# Shaping an antibody Fv against a FeoA-like protein

The target is a ferrous iron transporter FeoA-like domain-containing protein from Bacillota.

Target sequence: MALTKLGPGKNCRIKKINAGMMATKRLYEMGLNTGSKIKVVKNDIGPVIVSIYGNKIALGRGLAEKIIVVN

Starting Fv, with heavy and light chains each numbered sequentially: VH: EVQLVESGGGLVQPGGSLRLSCAASGFTLSSFYMNWVRQAPGKGLEWVGQISSEIDDSTTHYAESVKGRFTISRDDSKNSLYLQMNSLKTEDTAVYYCARRADYDEERREYWGQGTTVTVSS VL: DIVMTQTPLSLSVTPGQPASISCKSSQSLVLLIGEGGLNWVLQKPGQSPQRLIYETSNRDSGVPDRFSGSGSGTDFTLKISRVEAEDVGVYYCMQSYSLWTFGQGTKLEIK

Folding the sequences together gives this model.
Amino acid sequence: MALTKLGPGKNCRIKKINAGMMATKRLYEMGLNTGSKIKVVKNDIGPVIVSIYGNKIALGRGLAEKIIVVN
Amino acid sequence: EVQLVESGGGLVQPGGSLRLSCAASGFTLSSFYMNWVRQAPGKGLEWVGQISSEIDDSTTHYAESVKGRFTISRDDSKNSLYLQMNSLKTEDTAVYYCARRADYDEERREYWGQGTTVTVSS
Amino acid sequence: DIVMTQTPLSLSVTPGQPASISCKSSQSLVLLIGEGGLNWVLQKPGQSPQRLIYETSNRDSGVPDRFSGSGSGTDFTLKISRVEAEDVGVYYCMQSYSLWTFGQGTKLEIK
Repeated sequence: MALTKLGPGKNCRIKKINAGMMATKRLYEMGLNTGSKIKVVKNDIGPVIVSIYGNKIALGRGLAEKIIVVN
Repeated sequence: EVQLVESGGGLVQPGGSLRLSCAASGFTLSSFYMNWVRQAPGKGLEWVGQISSEIDDSTTHYAESVKGRFTISRDDSKNSLYLQMNSLKTEDTAVYYCARRADYDEERREYWGQGTTVTVSS
Repeated sequence: DIVMTQTPLSLSVTPGQPASISCKSSQSLVLLIGEGGLNWVLQKPGQSPQRLIYETSNRDSGVPDRFSGSGSGTDFTLKISRVEAEDVGVYYCMQSYSLWTFGQGTKLEIK
């Protein structure tokens, strides 16, 4: 499912990134790779806030909808 | 060539209703977040509302000043965006623009239509 | 709601002189990755709005390099190094971090 469909407090793993090569590369450089474990901290109106390795990061919703996760 | 063309503006009495249209060409409307923005005569730009992409469930949000009175919808078969305006007030008098939110991955360009004028007056 | 506060609201500039417009947001607009953030929009007389700057400092295609954006977090600035007659209009800062919110606008006039 797209990351934007996962509610706050839920843990998931990145299954696939359906973005272009440059966006995918930038996500990989930030540690958001296939298999990465992330927690959704906030998912409401604005950016999706996730926690990865104890760090909170803000993802634009348009990009977050291209990140496919399993939980 | 991306284009947005608003239509449906006109003169309407207070309490009346009007439906604005925004015809999109050169891109798939449902893949983008779309905004309605208005500008009252001699005033600044005011955000009216947004509809999200189909992937984000076409979720709508509205400015407090129009919530409950205005509804944003999309017709994918016509590649068109709509603004249904009910219970119109004189303060809703403005030029109304549709605008496409830029996409991070595919196209970072923001597009605006030419605007359509709504006048709410007795 | 994110409030955008713009200063000054009016600016009269001699051609060839610099201009600077400030914008403050009521909360941080920091985004690690994705579309969104602080934008500058120009509305020339009789025209539709057009975006000049996105994500604080990136110029849209066709925007002259005399326009530059800067800032971070909550404080942002648009600078025009040498104002030309074609630059007249109303400049809005706009956040696209969470929905859209516009500043009040700054009317730029030539003296």

All structures and rankings here are computed predictions of the interface, and none has been checked by experiment.

## Light CDR-L3 and the target's Ile45 loop

Light Ser98Glu ranks higher than the starting design. Serine only grazes target Ile45 and Gly46, whereas glutamate rests against both. No salt bridge appears, so the gain probably comes from the longer side chain reaching the loop. This mutant becomes the template, the best design so far, on which further swaps are made.

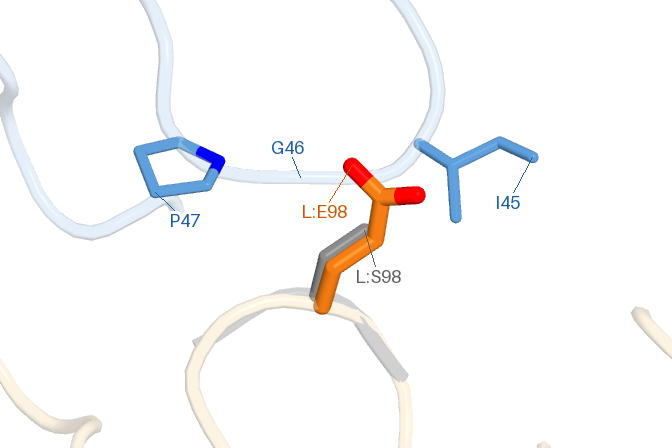
Light Ser98Glu beside target Ile45, Gly46 and Pro47, with the old side chain gray, the new one orange and the target's residues blue. Here and below, any dashes link polar atoms that lie close in one sampled model; the description keeps to bonds found in a majority of the models.

Light Glu98Leu ranks far lower than the template. Glutamate lies against target Ile45 and Gly46, but with leucine the complex cannot be modelled reliably, leaving no new contacts to compare. Although leucine might seem a natural partner for isoleucine, this site may need a polar tip as well as reach. Glutamate stays.

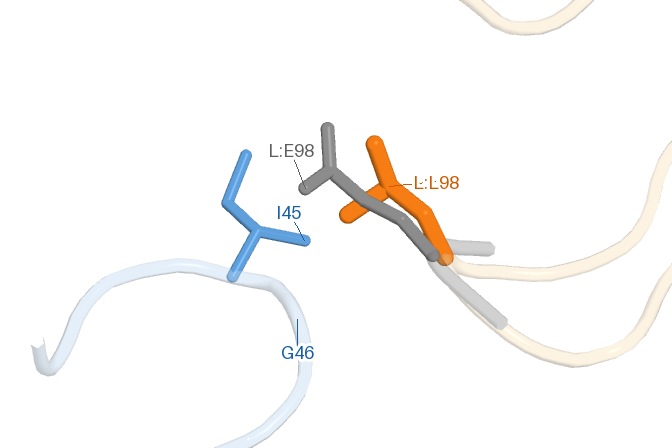
Light Glu98Leu beside target Ile45 and Gly46.

## The edge of light CDR-L1

With light Val30Glu, the rank is essentially unchanged. Both side chains merely brush target Ala58, so the added charge seems to have little to act on. The template keeps valine.

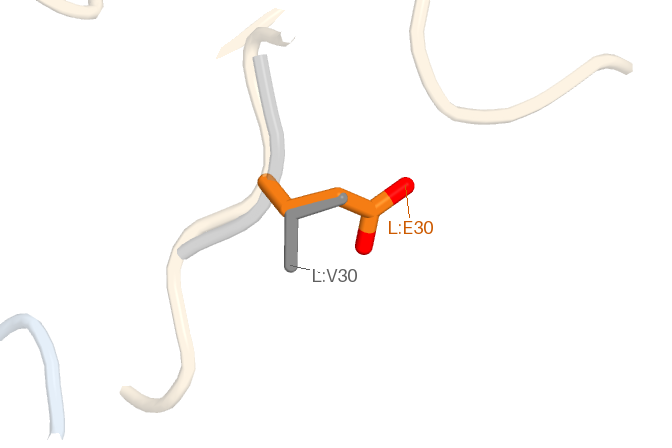
Light Val30Glu, with no target residue near enough to draw.

## The heavy loops and the target's charged side chains

Heavy Tyr33Asp + heavy Asp57Ile ranks lower and is set aside. The tyrosine's faint contact with target Arg61 and Glu65 disappears. Heavy position 57 trades its salt bridge to target Lys5 for a backbone hydrogen bond with target Thr4 and contact with Lys5 and Asn43. These gains may not repay the lost charge pair, though either swap could cause the drop.

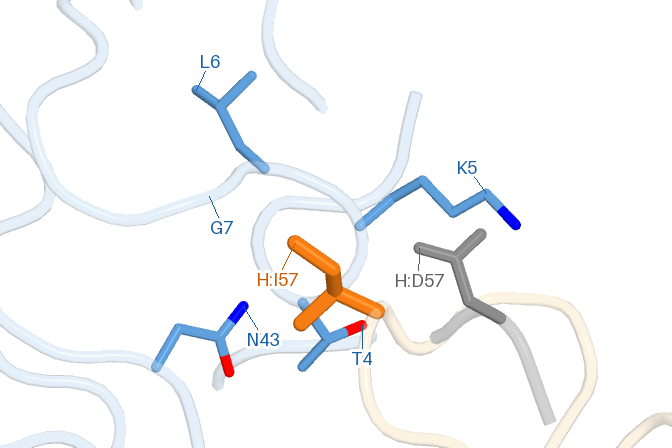
Heavy Asp57Ile near target Thr4, Lys5 and Asn43, with the old binder laid onto the new pose.

Heavy Asp56Tyr + heavy Tyr104Arg + light Tyr97Arg ranks far lower. In the template, heavy Asp56 forms a salt bridge with target Arg61, heavy Tyr104 lies against target Ala23 and Leu63, and light Tyr97 meets target Pro47. The mutant yields no trustworthy arrangement of the complex. Removing an acid and adding arginines plausibly suits this lysine- and arginine-bearing surface poorly, but the effects cannot be separated. None of the swaps is kept.

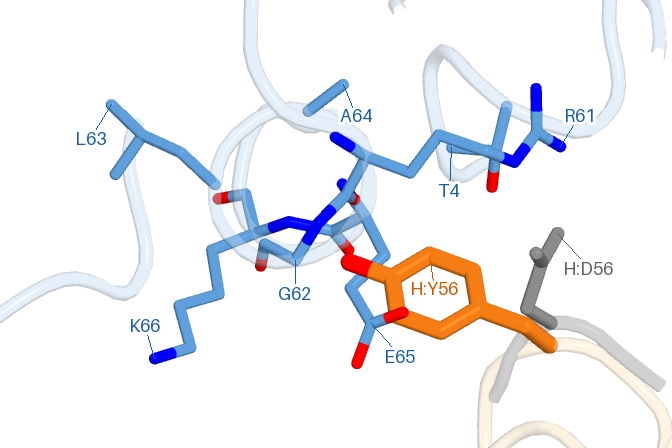
Heavy Asp56Tyr near target Arg61 and Glu65, with the mutant laid onto the template's pose.

Heavy Asp105Glu ranks about level with the template. Either acid contacts target Ala19, hydrogen-bonds to the Gly20 backbone and forms a salt bridge with Lys66. Glutamate shifts some packing from target Lys66 to Ala23, and heavy Tyr33 gains a hydrogen bond to target Arg61. The extra length seems tolerable because the polar contacts survive. Aspartate remains.

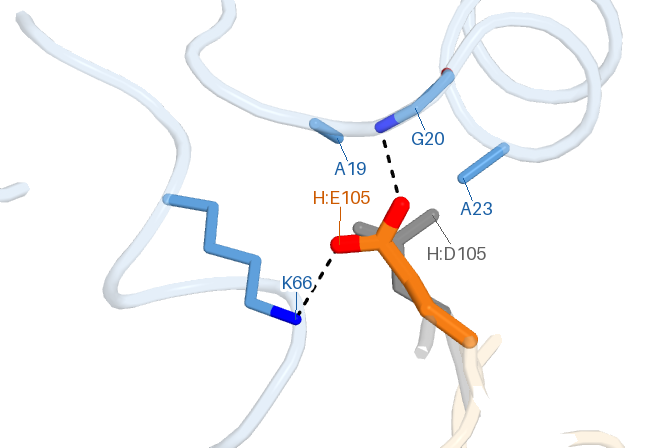
Heavy Asp105Glu among target Ala19, Gly20, Ala23 and Lys66.

## Light CDR-L1 along the target's strand and helices

Heavy Ala102Gly + light Leu32Ile + light Ile33Leu leaves the rank about where it is. Heavy position 102 has no lasting target contact in either form. Light position 32 keeps target Met30, Ile57 and its backbone hydrogen bond with Ala58, and now also rests against Ala58. Light position 33 still meets target Arg26, Leu27 and Leu63, adding a backbone bond with Ala58 to that with Gly60. Similar nonpolar side chains appear to preserve the main-chain pairing. The template is unchanged.

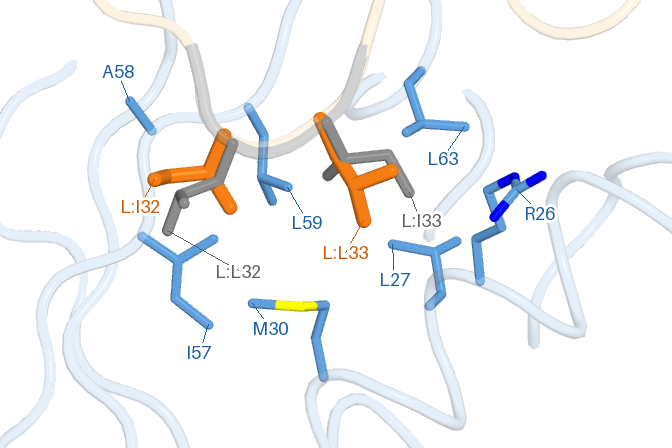
Light Leu32Ile + light Ile33Leu near target Arg26, Leu27, Met30, Ile57, Ala58 and Leu63.

Light Val30Phe makes no real difference to the rank and is not adopted. Valine skims target Ala58, while phenylalanine finds no consistent partner. Since an acid and an aromatic ring fare alike here, the position probably contributes little to the interface.

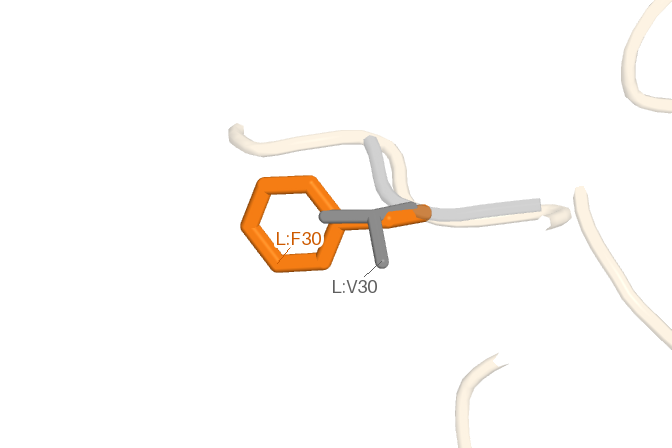
Light Val30Phe, with no target residue within drawing distance.

Light Leu32Val ranks higher and becomes the template. Valine retains leucine's contacts with target Met30 and Ile57 and the backbone hydrogen bond with Ala58, while also settling against Ala58. A compact, beta-branched residue favors an extended backbone, which may suit pairing with a strand. Isoleucine makes the same contacts without a gain in its combined mutant, so smaller size may matter too. Elsewhere, heavy Tyr33 gains a hydrogen bond to target Glu65, which could also contribute.

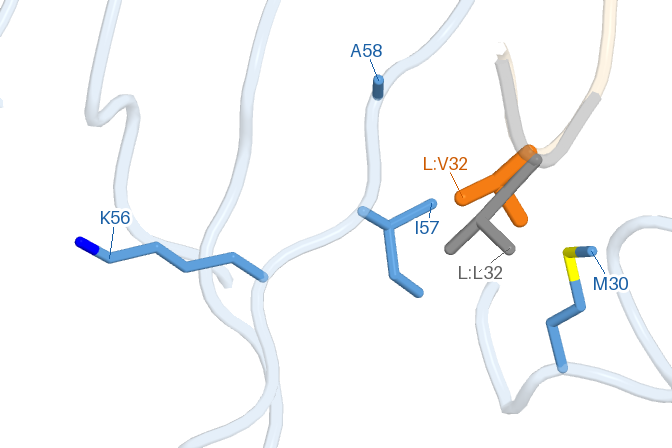
Light Leu32Val beside target Met30, Ile57 and Ala58.

Heavy Ser53Thr + light Leu31Val ranks higher, and both swaps carry forward. Threonine preserves serine's hydrogen bond to target Glu65. Light Leu31 lies firmly against target Pro47, Ala58, Leu59 and Gly60, which valine only just reaches. Meanwhile, light Ile33 gains contact with target Leu59, and light Val32 loses target Met30. These contacts do not readily explain the gain, and neither swap can be credited alone.

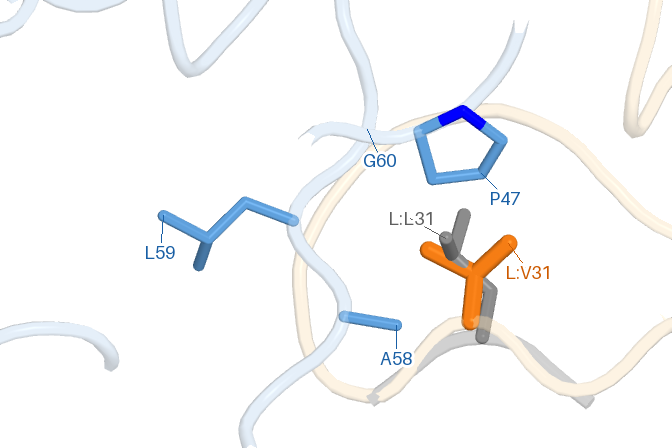
Light Leu31Val beside target Pro47, Ala58, Leu59 and Gly60.

With light Gly34Tyr, the design ranks far lower. Glycine makes only glancing contact with target Gly60 and Leu63, while tyrosine presses against Ala23, Arg26 and Leu63. Heavy Thr53 gains packing with target Glu65, as does light Val32 with target Pro47. However, heavy Tyr104 loses a hydrogen bond to target Arg26, heavy Asp105 loses target Ala23, and light Val32 loses target Ile57. The ring probably intrudes on surface that heavy CDR-H3 uses, making its own contacts at its neighbors' expense. Glycine stays.

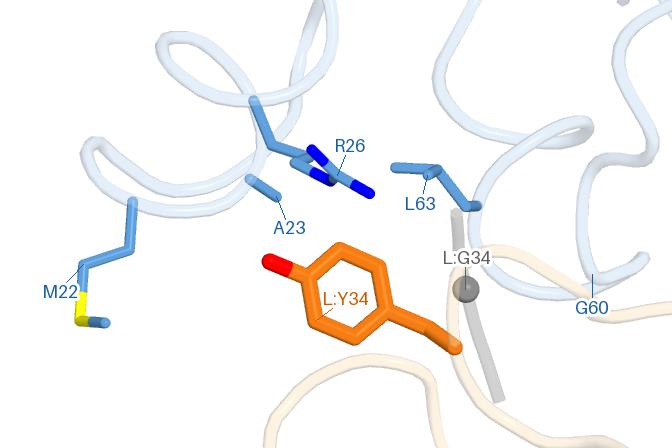
Light Gly34Tyr near target Ala23, Arg26, Gly60 and Leu63.

Heavy Glu107Asp + light Glu35Asp + light Leu38Met ranks higher and is the new template. Heavy position 107 and light position 38 have no persistent target contact before or after. Light Glu35 lies against target Gly60 and Gly62 and hydrogen-bonds to the backbone of Arg61, Gly62 and Leu63, whereas the shorter aspartate only grazes Gly60. The contacts leave this gain unexplained, and it belongs to the swaps as a group.

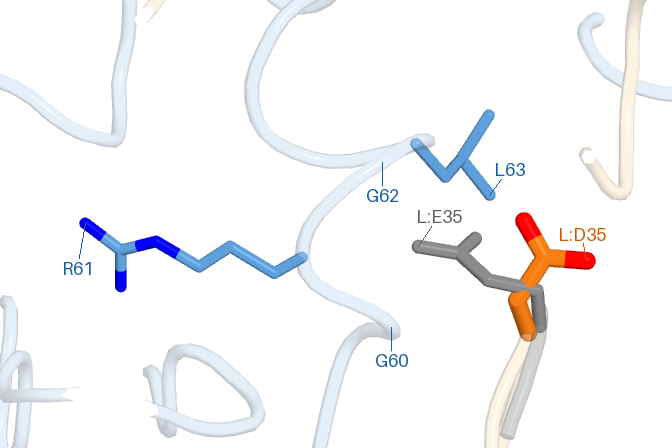
Light Glu35Asp beside target Gly60, Arg61, Gly62 and Leu63.

## The target's helices around Leu63 and Glu65

Heavy Tyr33Glu + heavy Tyr104Asn ranks far lower, so both tyrosines stay. Heavy Tyr33 rests against target Glu65 and hydrogen-bonds to it, while glutamate holds no stable contact, perhaps because the acids repel. At heavy position 104, asparagine replaces the ring's contact with target Ala23 and Leu63 with a hydrogen bond to the Leu63 backbone. Losing either ring could account for the fall.

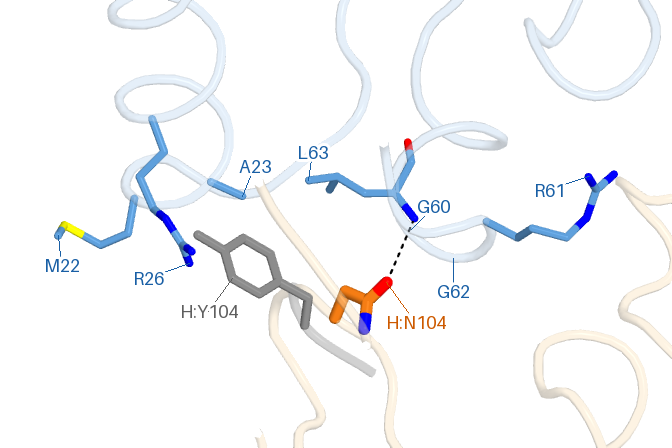
Heavy Tyr104Asn near target Ala23, Arg26 and Leu63.

For heavy Tyr104Lys + light Ile33Leu, the rank is far lower and the template stands. Lysine gives up the tyrosine's contact with target Ala23 and Leu63 and brings positive charge close to Arg26. Light Leu33 keeps the backbone bonds and contact with target Arg26 and Leu27, but meets Leu59 in place of Leu63. Heavy Ile55 also loses its backbone hydrogen bond to target Lys5, and heavy Asp105 loses target Ala23. Lysine is the likelier cause, since light Ile33Leu is tolerated in an earlier combination, but neither swap is tested alone.

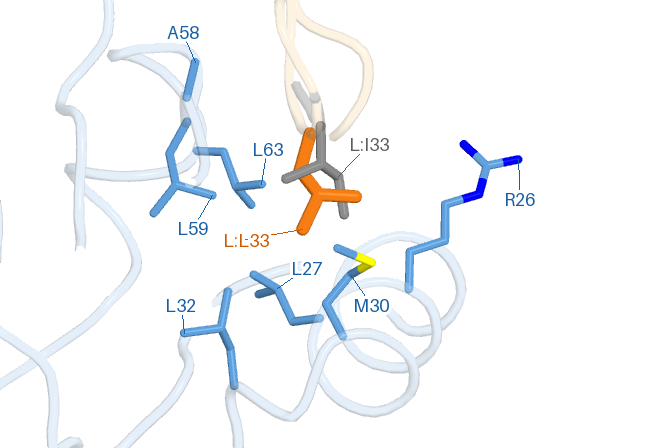
Light Ile33Leu among target Arg26, Leu27, Leu59 and Leu63.

Heavy Thr53Asn ranks far lower, and threonine is retained. Both residues hydrogen-bond to target Glu65, so the explanation probably lies nearby. Heavy Tyr33 loses its hydrogen bond and packing with target Glu65 and bonds to Arg61 instead, while heavy Asp103 comes close to the like charge of target Glu65. Heavy Tyr104 gains contact with target Gly62, and heavy Asp105 loses target Ala23. The longer amide seems to keep its own bond while disturbing the network around it.

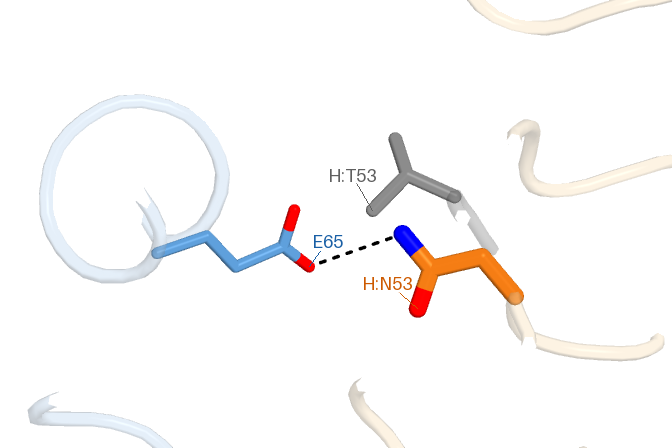
Heavy Thr53Asn beside target Glu65.

## The whole interface

The best design overall is the template that emerges from heavy Glu107Asp + light Glu35Asp + light Leu38Met. It also carries heavy Ser53Thr and light Leu31Val, Leu32Val and Ser98Glu. It ranks far higher than the start, and its interface is predicted with confidence.

Final Fv: VH: EVQLVESGGGLVQPGGSLRLSCAASGFTLSSFYMNWVRQAPGKGLEWVGQISTEIDDSTTHYAESVKGRFTISRDDSKNSLYLQMNSLKTEDTAVYYCARRADYDEDRREYWGQGTTVTVSS VL: DIVMTQTPLSLSVTPGQPASISCKSSQSLVVVIGDGGMNWVLQKPGQSPQRLIYETSNRDSGVPDRFSGSGSGTDFTLKISRVEAEDVGVYYCMQSYELWTFGQGTKLEIK

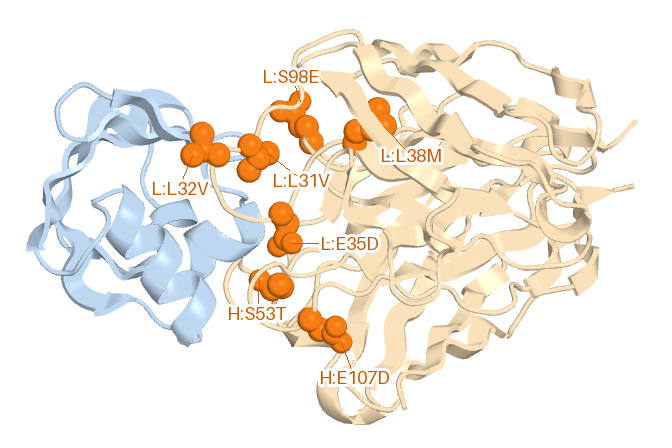
The final complex, with the target pale blue, the binder pale orange and the side chains that differ from the start as orange spheres.

On the light chain, the predictions favor a CDR-L1 whose backbone pairs with target Ala58 and Gly60 and whose side chains are aliphatic: compact Val32 against target Ile57 and Ala58, and Ile33 against target Arg26, Leu27 and Leu63. Light Tyr97, Glu98 and Leu99, with heavy His61, cover the target loop from Ile45 to Pro47, and glutamate is the preferred residue among those tried at light position 98. Light position 30 is permissive.

On the heavy chain, the favored designs keep acids opposite the target's bases: Asp56 for target Arg61, Asp57 for target Lys5, and Asp103 and either acid at 105 for target Lys66. Heavy Tyr33 and a small hydroxyl side chain at 53 engage target Glu65 alongside heavy Ile55, while the ring of heavy Tyr104 covers target Ala23 and Leu63.

The predictions disfavor a bulky ring at light 34, leucine at light 98 and asparagine at heavy 53. Combined mutants also argue, less directly, against removing the interface tyrosines or salt-bridging acids, and against placing positive charge near target Arg26. Above all, they favor swaps that leave the neighboring network largely intact over those that simply touch more of the target.